The binder covered a short stretch of strands and loops near the C-terminal end of the target sequence, a surface of exposed hydrophobic side chains, open backbone and two glutamates. The target was serine O-acetyltransferase from Francisella orientalis, possibly one domain of it, and the binder was a 124-residue nanobody. All structures and binding effects described here were inferred by computation, not observed experimentally.

Target sequence: MVIGETAVVGNYVSLYHGVTLRSSGNPKLRHTKRHPTVEDEVIIGAGTKILGNITIGKHCRVSPNSVLMESMEPYTTALPIQIKIVHQLTQKINSAM

Starting nanobody: QVQLVESGGGSVQAGGSLRLSCAASGSTSSINIMAWFRQAPGKGREGVAVIYRGQPIYDAVKGRFTISQDNAKNTLYLQMNSLKPEDTAMYYCAADNREPTGFLFFGARQMDYWGQGTQVTVSS

The predicted pose of the binder on its target:
Amino acid sequence: MVIGETAVVGNYVSLYHGVTLRSSGNPKLRHTKRHPTVEDEVIIGAGTKILGNITIGKHCRVSPNSVLMESMEPYTTALPIQIKIVHQLTQKINSAM
Amino acid sequence: QVQLVESGGGSVQAGGSLRLSCAASGSTSSINIMAWFRQAPGKGREGVAVIYRGQPIYDAVKGRFTISQDNAKNTLYLQMNSLKPEDTAMYYCAADNREPTGFLFFGARQMDYWGQGTQVTVSS
Repeated sequence: MVIGETAVVGNYVSLYHGVTLRSSGNPKLRHTKRHPTVEDEVIIGAGTKILGNITIGKHCRVSPNSVLMESMEPYTTALPIQIKIVHQLTQKINSAM
Repeated sequence: QVQLVESGGGSVQAGGSLRLSCAASGSTSSINIMAWFRQAPGKGREGVAVIYRGQPIYDAVKGRFTISQDNAKNTLYLQMNSLKPEDTAMYYCAADNREPTGFLFFGARQMDYWGQGTQVTVSS
């Protein structure tokens, strides 16, 4: 687990095994608030990397083994989705007729 | 536009079961995401289960609730088993036409269409 020096972690937060709260690595942001803020009651799944000066809102849930680089509104769940290629192939087959 | 109407709520003792239904009507052919949310008193509205293009992809309560869909009737279901008092809440059906790339962000502000809600009350 790695927690960057400007990271802020709220109350009742669960950070599972291997979670990382880091900066984006932009050298122009040295000496600034550049790490994530994780608000109260957030759960971050194992191995997930939260990168940059973003805010994870109250009561959010983040899937394991993910890379998150954008803020989340409170009471939001981040789930990975990866099905688009199969849909395109089906459409090409149907239109060839 | 899409209209959503929930039914099946009620009172039940702890350990019991309920099945919620959500009838969808209107322009439903473009809906990719359907979901159940709940809101307990003093809490925010939180996602409970979501189905993406007919595939259940999230269950907040580790297998006690099962989301399903009957596409022939445009009906979404939530089978709720082993109910606990902490499941007491207003339950909402929600729908959205997003085509996510990478992540699905599943929260109340991302859903375009909502039902009026059905109350579930679980007593000890």

Numbering is sequential along each chain, not by an antibody scheme, and residues belong to the binder unless assigned to the target. Initially, CDR3 residues Gly102, Leu104 and Phe106 formed backbone hydrogen bonds with target Ile81, Leu79 and Thr77, respectively, while CDR2 packed alongside. Each variant was built on and compared with the baseline, the best design up to that point.

The first variant combined Phe106Asp and Arg109His in CDR3. Phe106 had packed against target Thr77, and Arg109 had formed a salt bridge with target Glu73. The pair was predicted to be severely damaging, and no reliable binding pose emerged. Burying a carboxylate or losing the positive charge could each have been responsible.

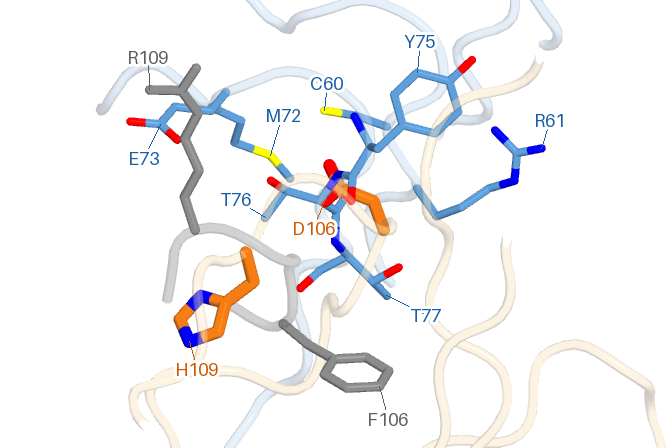
Phe106Asp and Arg109His laid onto the baseline pose near target Glu73 and Thr77, with old side chains gray, new ones orange and target residues blue. Each close-up shows one of several predicted models, with close polar atoms joined by dashes; a bond that most other predictions lack is treated as absent in the text.

Val50Met and Tyr58Val altered CDR2, where Val50 grazed target Leu79 and Tyr58 lay against target Thr77 and Leu79. Together they were predicted to be harmful, leaving the pose uncertain. Valine may have been too short to replace the ring, or methionine too long for its space.

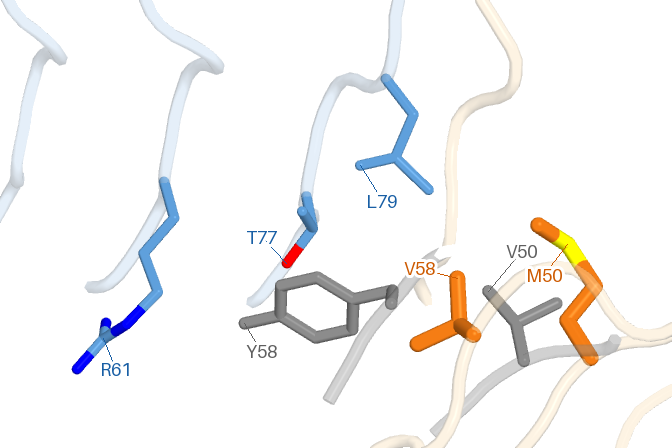
Val50Met and Tyr58Val near target Thr77 and Leu79.

Gly102Arg and Phe103Tyr came next. Gly102 bonded to the backbone of target Ile81, and Phe103 touched target Ser66, Val67 and Ala78 through Pro80. This variant was predicted to be advantageous and became the baseline. Arg102 kept the backbone bond, while Tyr103 packed on target Ser66, Val67 and Pro80 and hydrogen-bonded to the Val67 backbone. Phe106 gained contact with target Leu79, and framework Gly44 lost a hydrogen bond to target Tyr75. The new hydroxyl plausibly anchored the ring, although neither edit was tested alone.

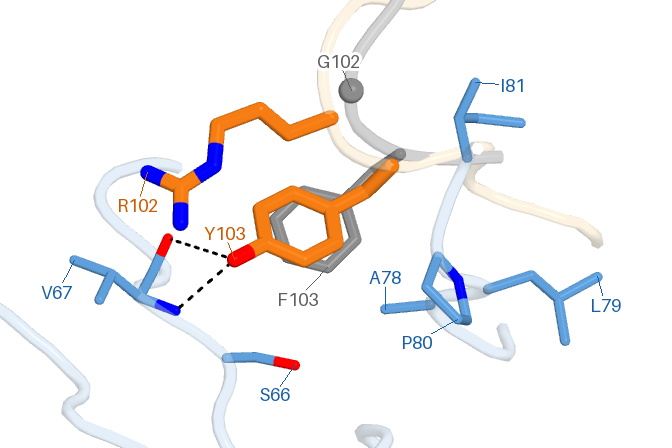
Gly102Arg and Phe103Tyr with target Ser66, Val67, Pro80 and Ile81.

Ile57Leu in CDR2 was paired with Phe106Lys, replacing two residues that rested on target Leu79. The combination was predicted to be highly damaging and gave no dependable pose. A charge beside that leucine seemed a likelier cause than the exchange of isomers.

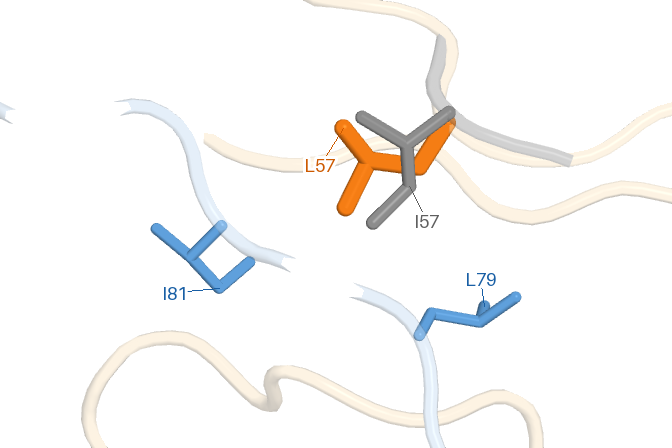
Ile57Leu laid onto the baseline pose near target Leu79 and Ile81.

Pro100Leu and Arg102Thr changed two CDR3 neighbours of target Ile81, which Pro100 packed against and Arg102 held through the backbone. They were predicted to be very harmful, and the binder could not be placed with confidence. Losing the rigid proline may have loosened the loop, though threonine could also have contributed.

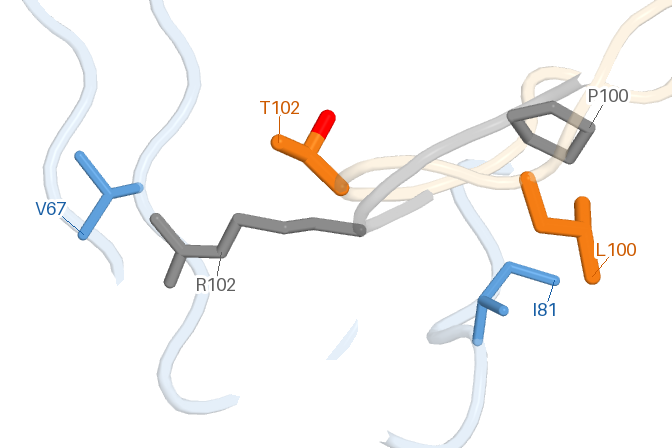
Pro100Leu and Arg102Thr laid onto the baseline pose near target Val67 and Ile81.

Arg102Leu and Phe106Tyr fell at the two ends of the backbone pairing, opposite target Ile81 and Thr77, where Phe106 also touched target Leu79. The variant was predicted to be strongly damaging, with no convincing pose. Either the lost charge or the added hydroxyl might have explained this.

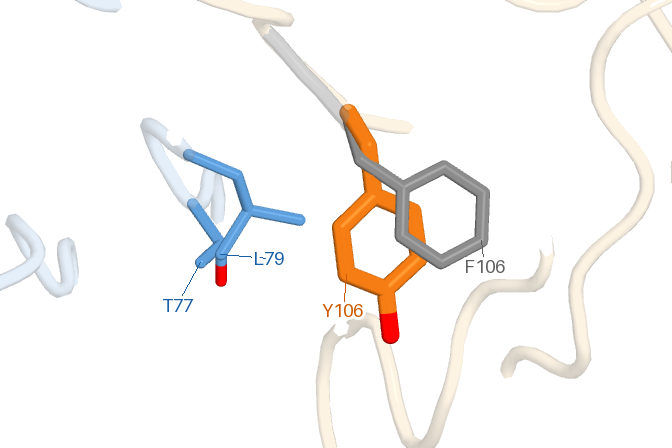
Phe106Tyr near target Thr77 and Leu79.

Phe105Tyr was then combined with Phe106Gln. Phe105 sat among target Leu68, Glu70, Met72, Thr76 and Ala78, while Phe106 met target Thr77 and Leu79. Making both more polar was predicted to be very harmful, and the pose was unresolved. The cost could not be assigned to either edit from this variant.

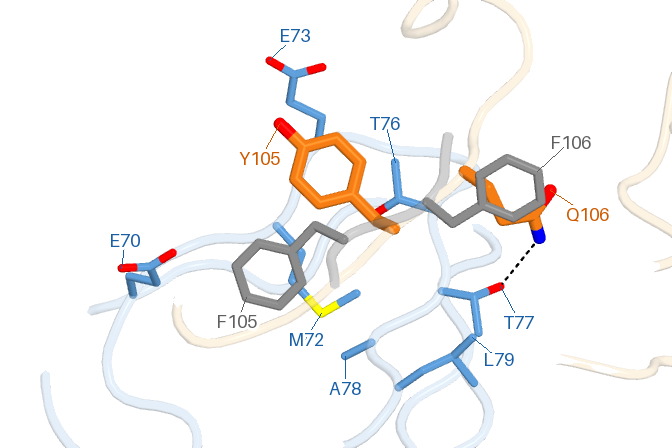
Phe105Tyr and Phe106Gln near target Glu70, Met72, Thr77 and Leu79.

Phe106Tyr was next made alone, adding a hydroxyl to the ring that lay on target Leu79. It was predicted to be severely damaging, again without a reliable pose. This edit could thus account for the earlier result with Arg102Leu, and it suggested that the site accommodated polar groups poorly.

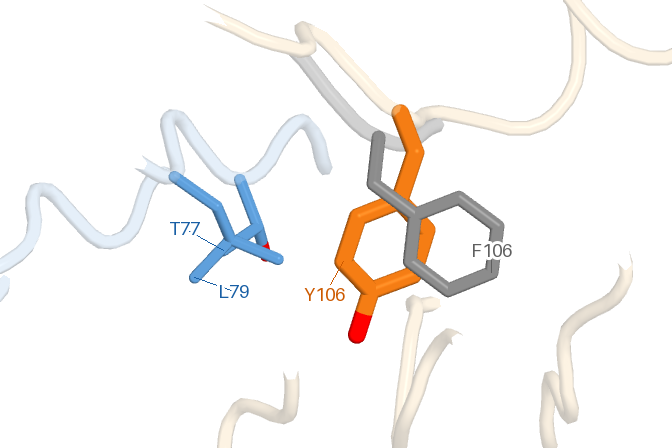
Phe106Tyr with target Thr77 and Leu79.

Leu104Pro replaced the central residue of the pairing, which bonded to the backbone of target Leu79 and packed on target Ile81. The edit was predicted to be extremely harmful, and no trustworthy pose remained. Proline lacks an amide hydrogen and restricts the backbone, so it probably disrupted the pairing.

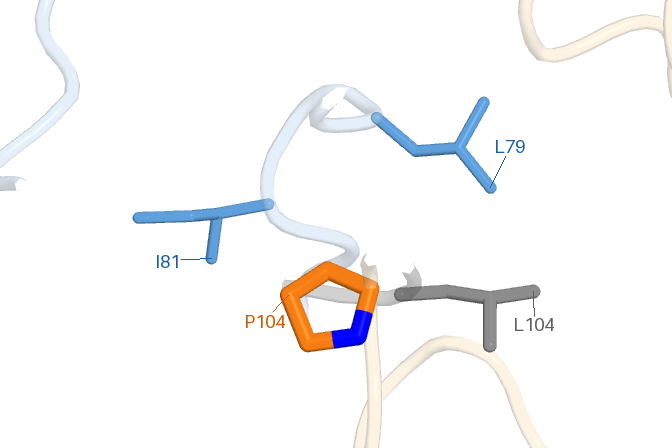
Leu104Pro near target Leu79 and Ile81.

Phe105Tyr returned alongside Asp112Ala in CDR3. Phe105 occupied the patch between target Leu68 and Ala78, whereas Asp112 had no persistent target contact. The pair was predicted to be helpful, and both edits were carried forward. Tyr105 retained all the packing and added a hydrogen bond to target Glu70, Tyr103 gained contact with target Leu68, and Ala112 made no lasting contact. The hydroxyl's acidic partner offered a likely explanation, though an indirect effect of Ala112 remained possible. In hindsight, Gln106 was the more probable liability in the earlier Tyr105 variant.

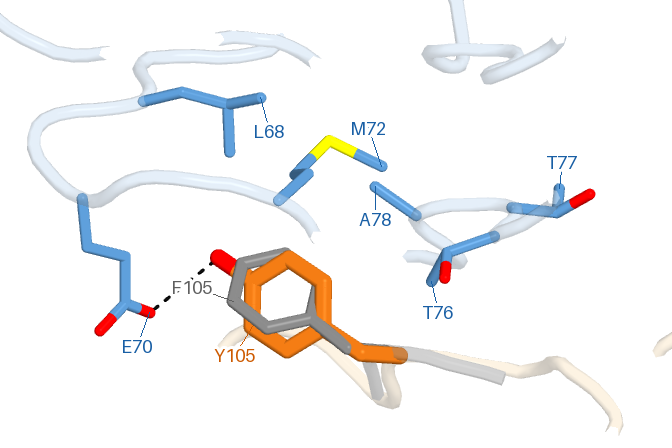
Phe105Tyr with target Leu68, Glu70, Met72, Thr76 and Ala78.

Leu104Trp and Arg109Lys followed. Leu104 lay against target Ile81, and Arg109 by then only brushed target Glu73. These edits were predicted to be highly damaging and yielded no confident placement. Since lysine preserved the charge, the bulky indole was the stronger suspect.

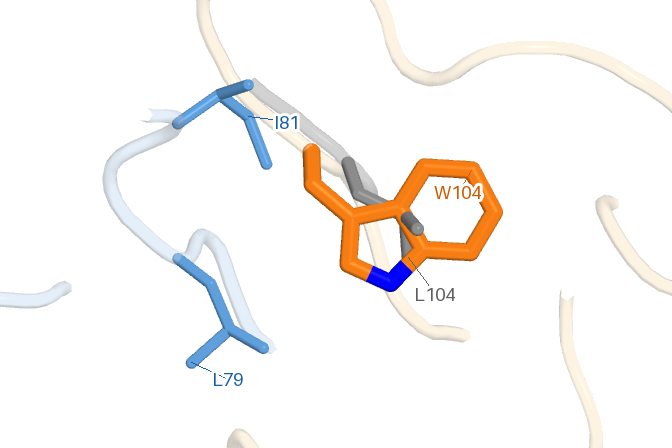
Leu104Trp near target Leu79 and Ile81.

Leu104Asp and Tyr105Thr replaced the leucine on target Ile81 and the ring bonded to target Glu70. Predicted to be very harmful, the variant had no dependable pose. It probably gave up too much hydrophobic packing while placing a charge beside nonpolar side chains.

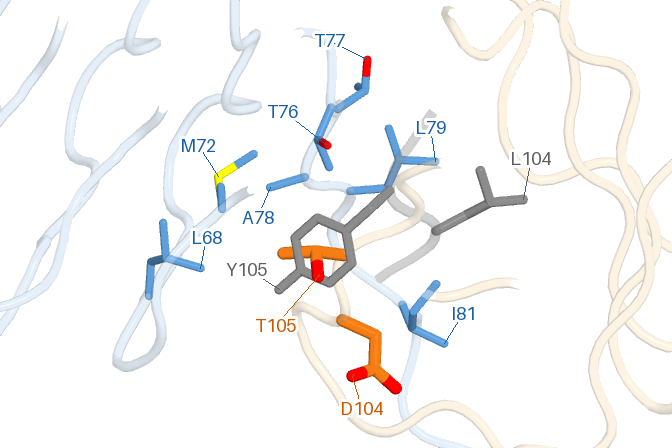
Leu104Asp and Tyr105Thr near target Leu68, Met72, Leu79 and Ile81.

Tyr52Met and Tyr58Arg exchanged the CDR2 rings resting on target Ile81 and Leu79, respectively. The change was predicted to be severely damaging, with the pose left in doubt. Flexible side chains, one of them charged, may have covered these hydrophobic residues less well.

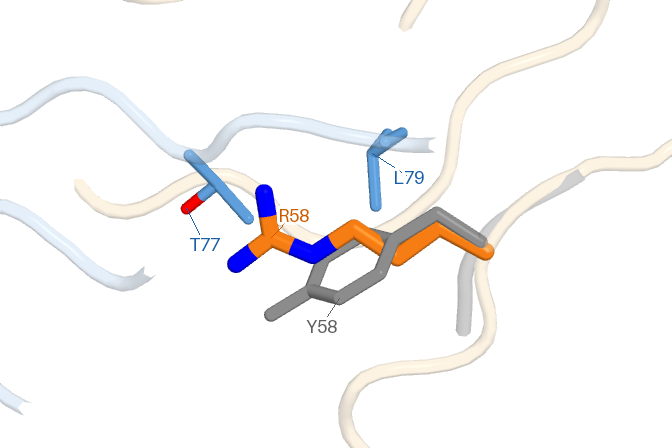
Tyr58Arg laid onto the baseline pose near target Thr77 and Leu79.

Tyr103Trp enlarged the ring that touched target Ser66, Leu68 and Pro80 and bonded to the backbone of target Val67. It was predicted to be strongly harmful. Trp103 packed on target Ser66 and Ala78 through Pro80, but lost the hydrogen bond and the Leu68 contact. Gly44 regained its bond, Tyr58 touched target Thr77, and Phe106 shifted from target Leu79 to Thr77. These gains apparently could not replace the anchoring that tyrosine provided.

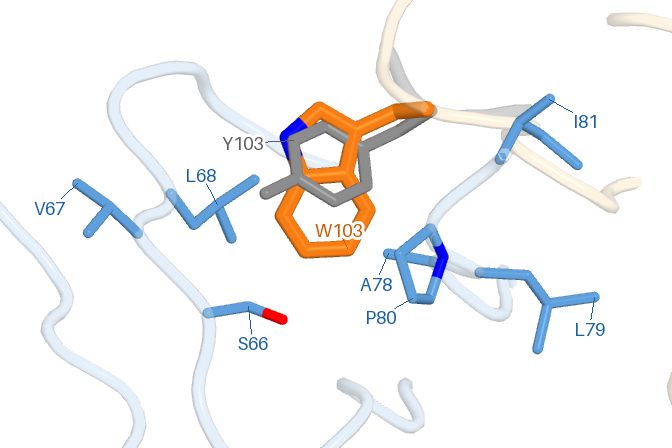
Tyr103Trp with target Ser66, Val67, Leu68 and Pro80.

Leu104Phe put an aromatic ring in place of the leucine facing target Leu79 and Ile81. It was predicted to be highly damaging, and no reliable pose was found. Hydrophobicity alone thus appeared insufficient, with leucine's size and shape probably mattering too.

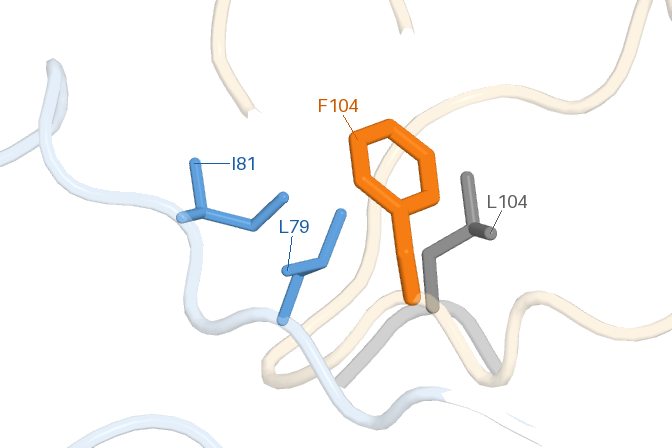
Leu104Phe near target Leu79 and Ile81.

Ile57Tyr and Arg102Val changed residues contacting target Leu79 and Ile81, respectively. The variant was predicted to be harmful. Both contacts survived, Asp59 gained a salt bridge to target Arg61 and a hydrogen bond to target Thr77, and Arg109 paired with target Glu73. Tyr58 lost its packing on target Leu79, but overall the contacts did not clearly explain the result.

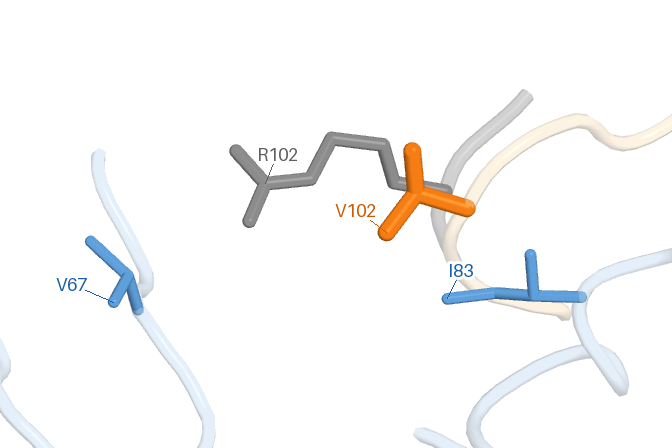
Arg102Val near target Val67 and Ile83.

Phe106Leu substituted a smaller hydrophobic residue for the one bonded to target Thr77 and packed on target Leu79. This edit was predicted to be advantageous and entered the baseline. Leu106 kept the backbone bond but not the packing. Gly44 bonded to target Tyr75 again, Tyr58 packed on target Thr77, and Arg109 on target Glu73. A compact, still nonpolar side chain may have let the surrounding residues settle closer.

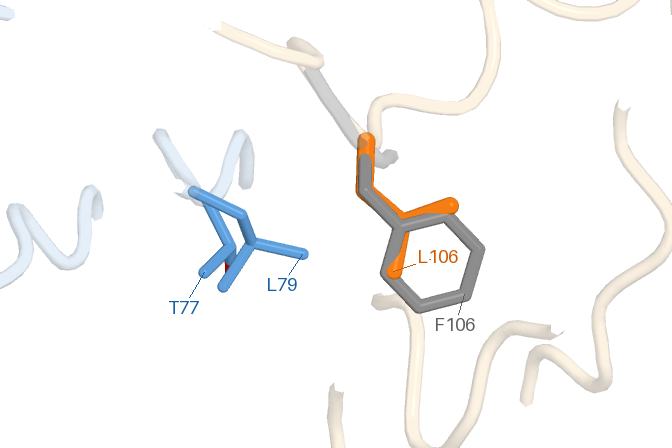
Phe106Leu with target Thr77 and Leu79.

Thr101Gly and Gln110Lys altered CDR3, where Thr101 skimmed target Ile81 and Gln110 had no stable contact. They were predicted to be harmless but without clear benefit, so the baseline stood. Both positions stayed peripheral, which probably explained the tolerance, and Tyr103 gained contact with target Leu79.

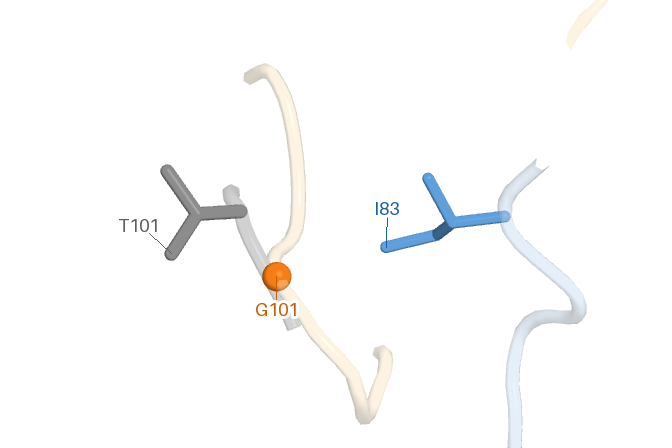
Thr101Gly near target Ile83.

The best design carried Gly102Arg, Phe103Tyr, Phe105Tyr, Phe106Leu and Asp112Ala. It was predicted to be far better than the starting nanobody, with a confidently modelled interface.

Final nanobody: QVQLVESGGGSVQAGGSLRLSCAASGSTSSINIMAWFRQAPGKGREGVAVIYRGQPIYDAVKGRFTISQDNAKNTLYLQMNSLKPEDTAMYYCAADNREPTRYLYLGARQMAYWGQGTQVTVSS

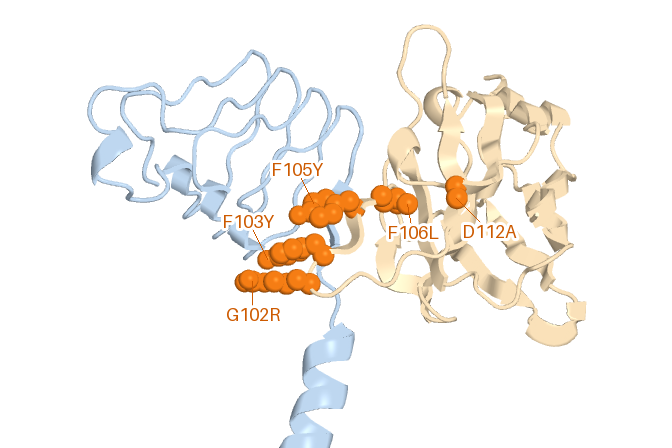
The final complex, with the target pale blue, the binder pale orange and side chains differing from the start as orange spheres.

Overall, the predictions favored a CDR3 whose positions 102, 104 and 106 paired with the backbone of target Ile81, Leu79 and Thr77. Tyrosine suited positions 103 and 105, combining packing with hydrogen bonds to the target's Val67 backbone and Glu70. Leucine was preferred at 104 and 106. The best design also held Arg102, with Tyr52, Tyr58 and Pro100 covering target Leu79 and Ile81 and Arg109 opposite target Glu73, although these were only varied in pairs. The predictions most clearly disfavored tryptophan at 103, proline or phenylalanine at 104, and tyrosine at 106, and every variant with a polar or charged side chain at 104 or 106 fared poorly.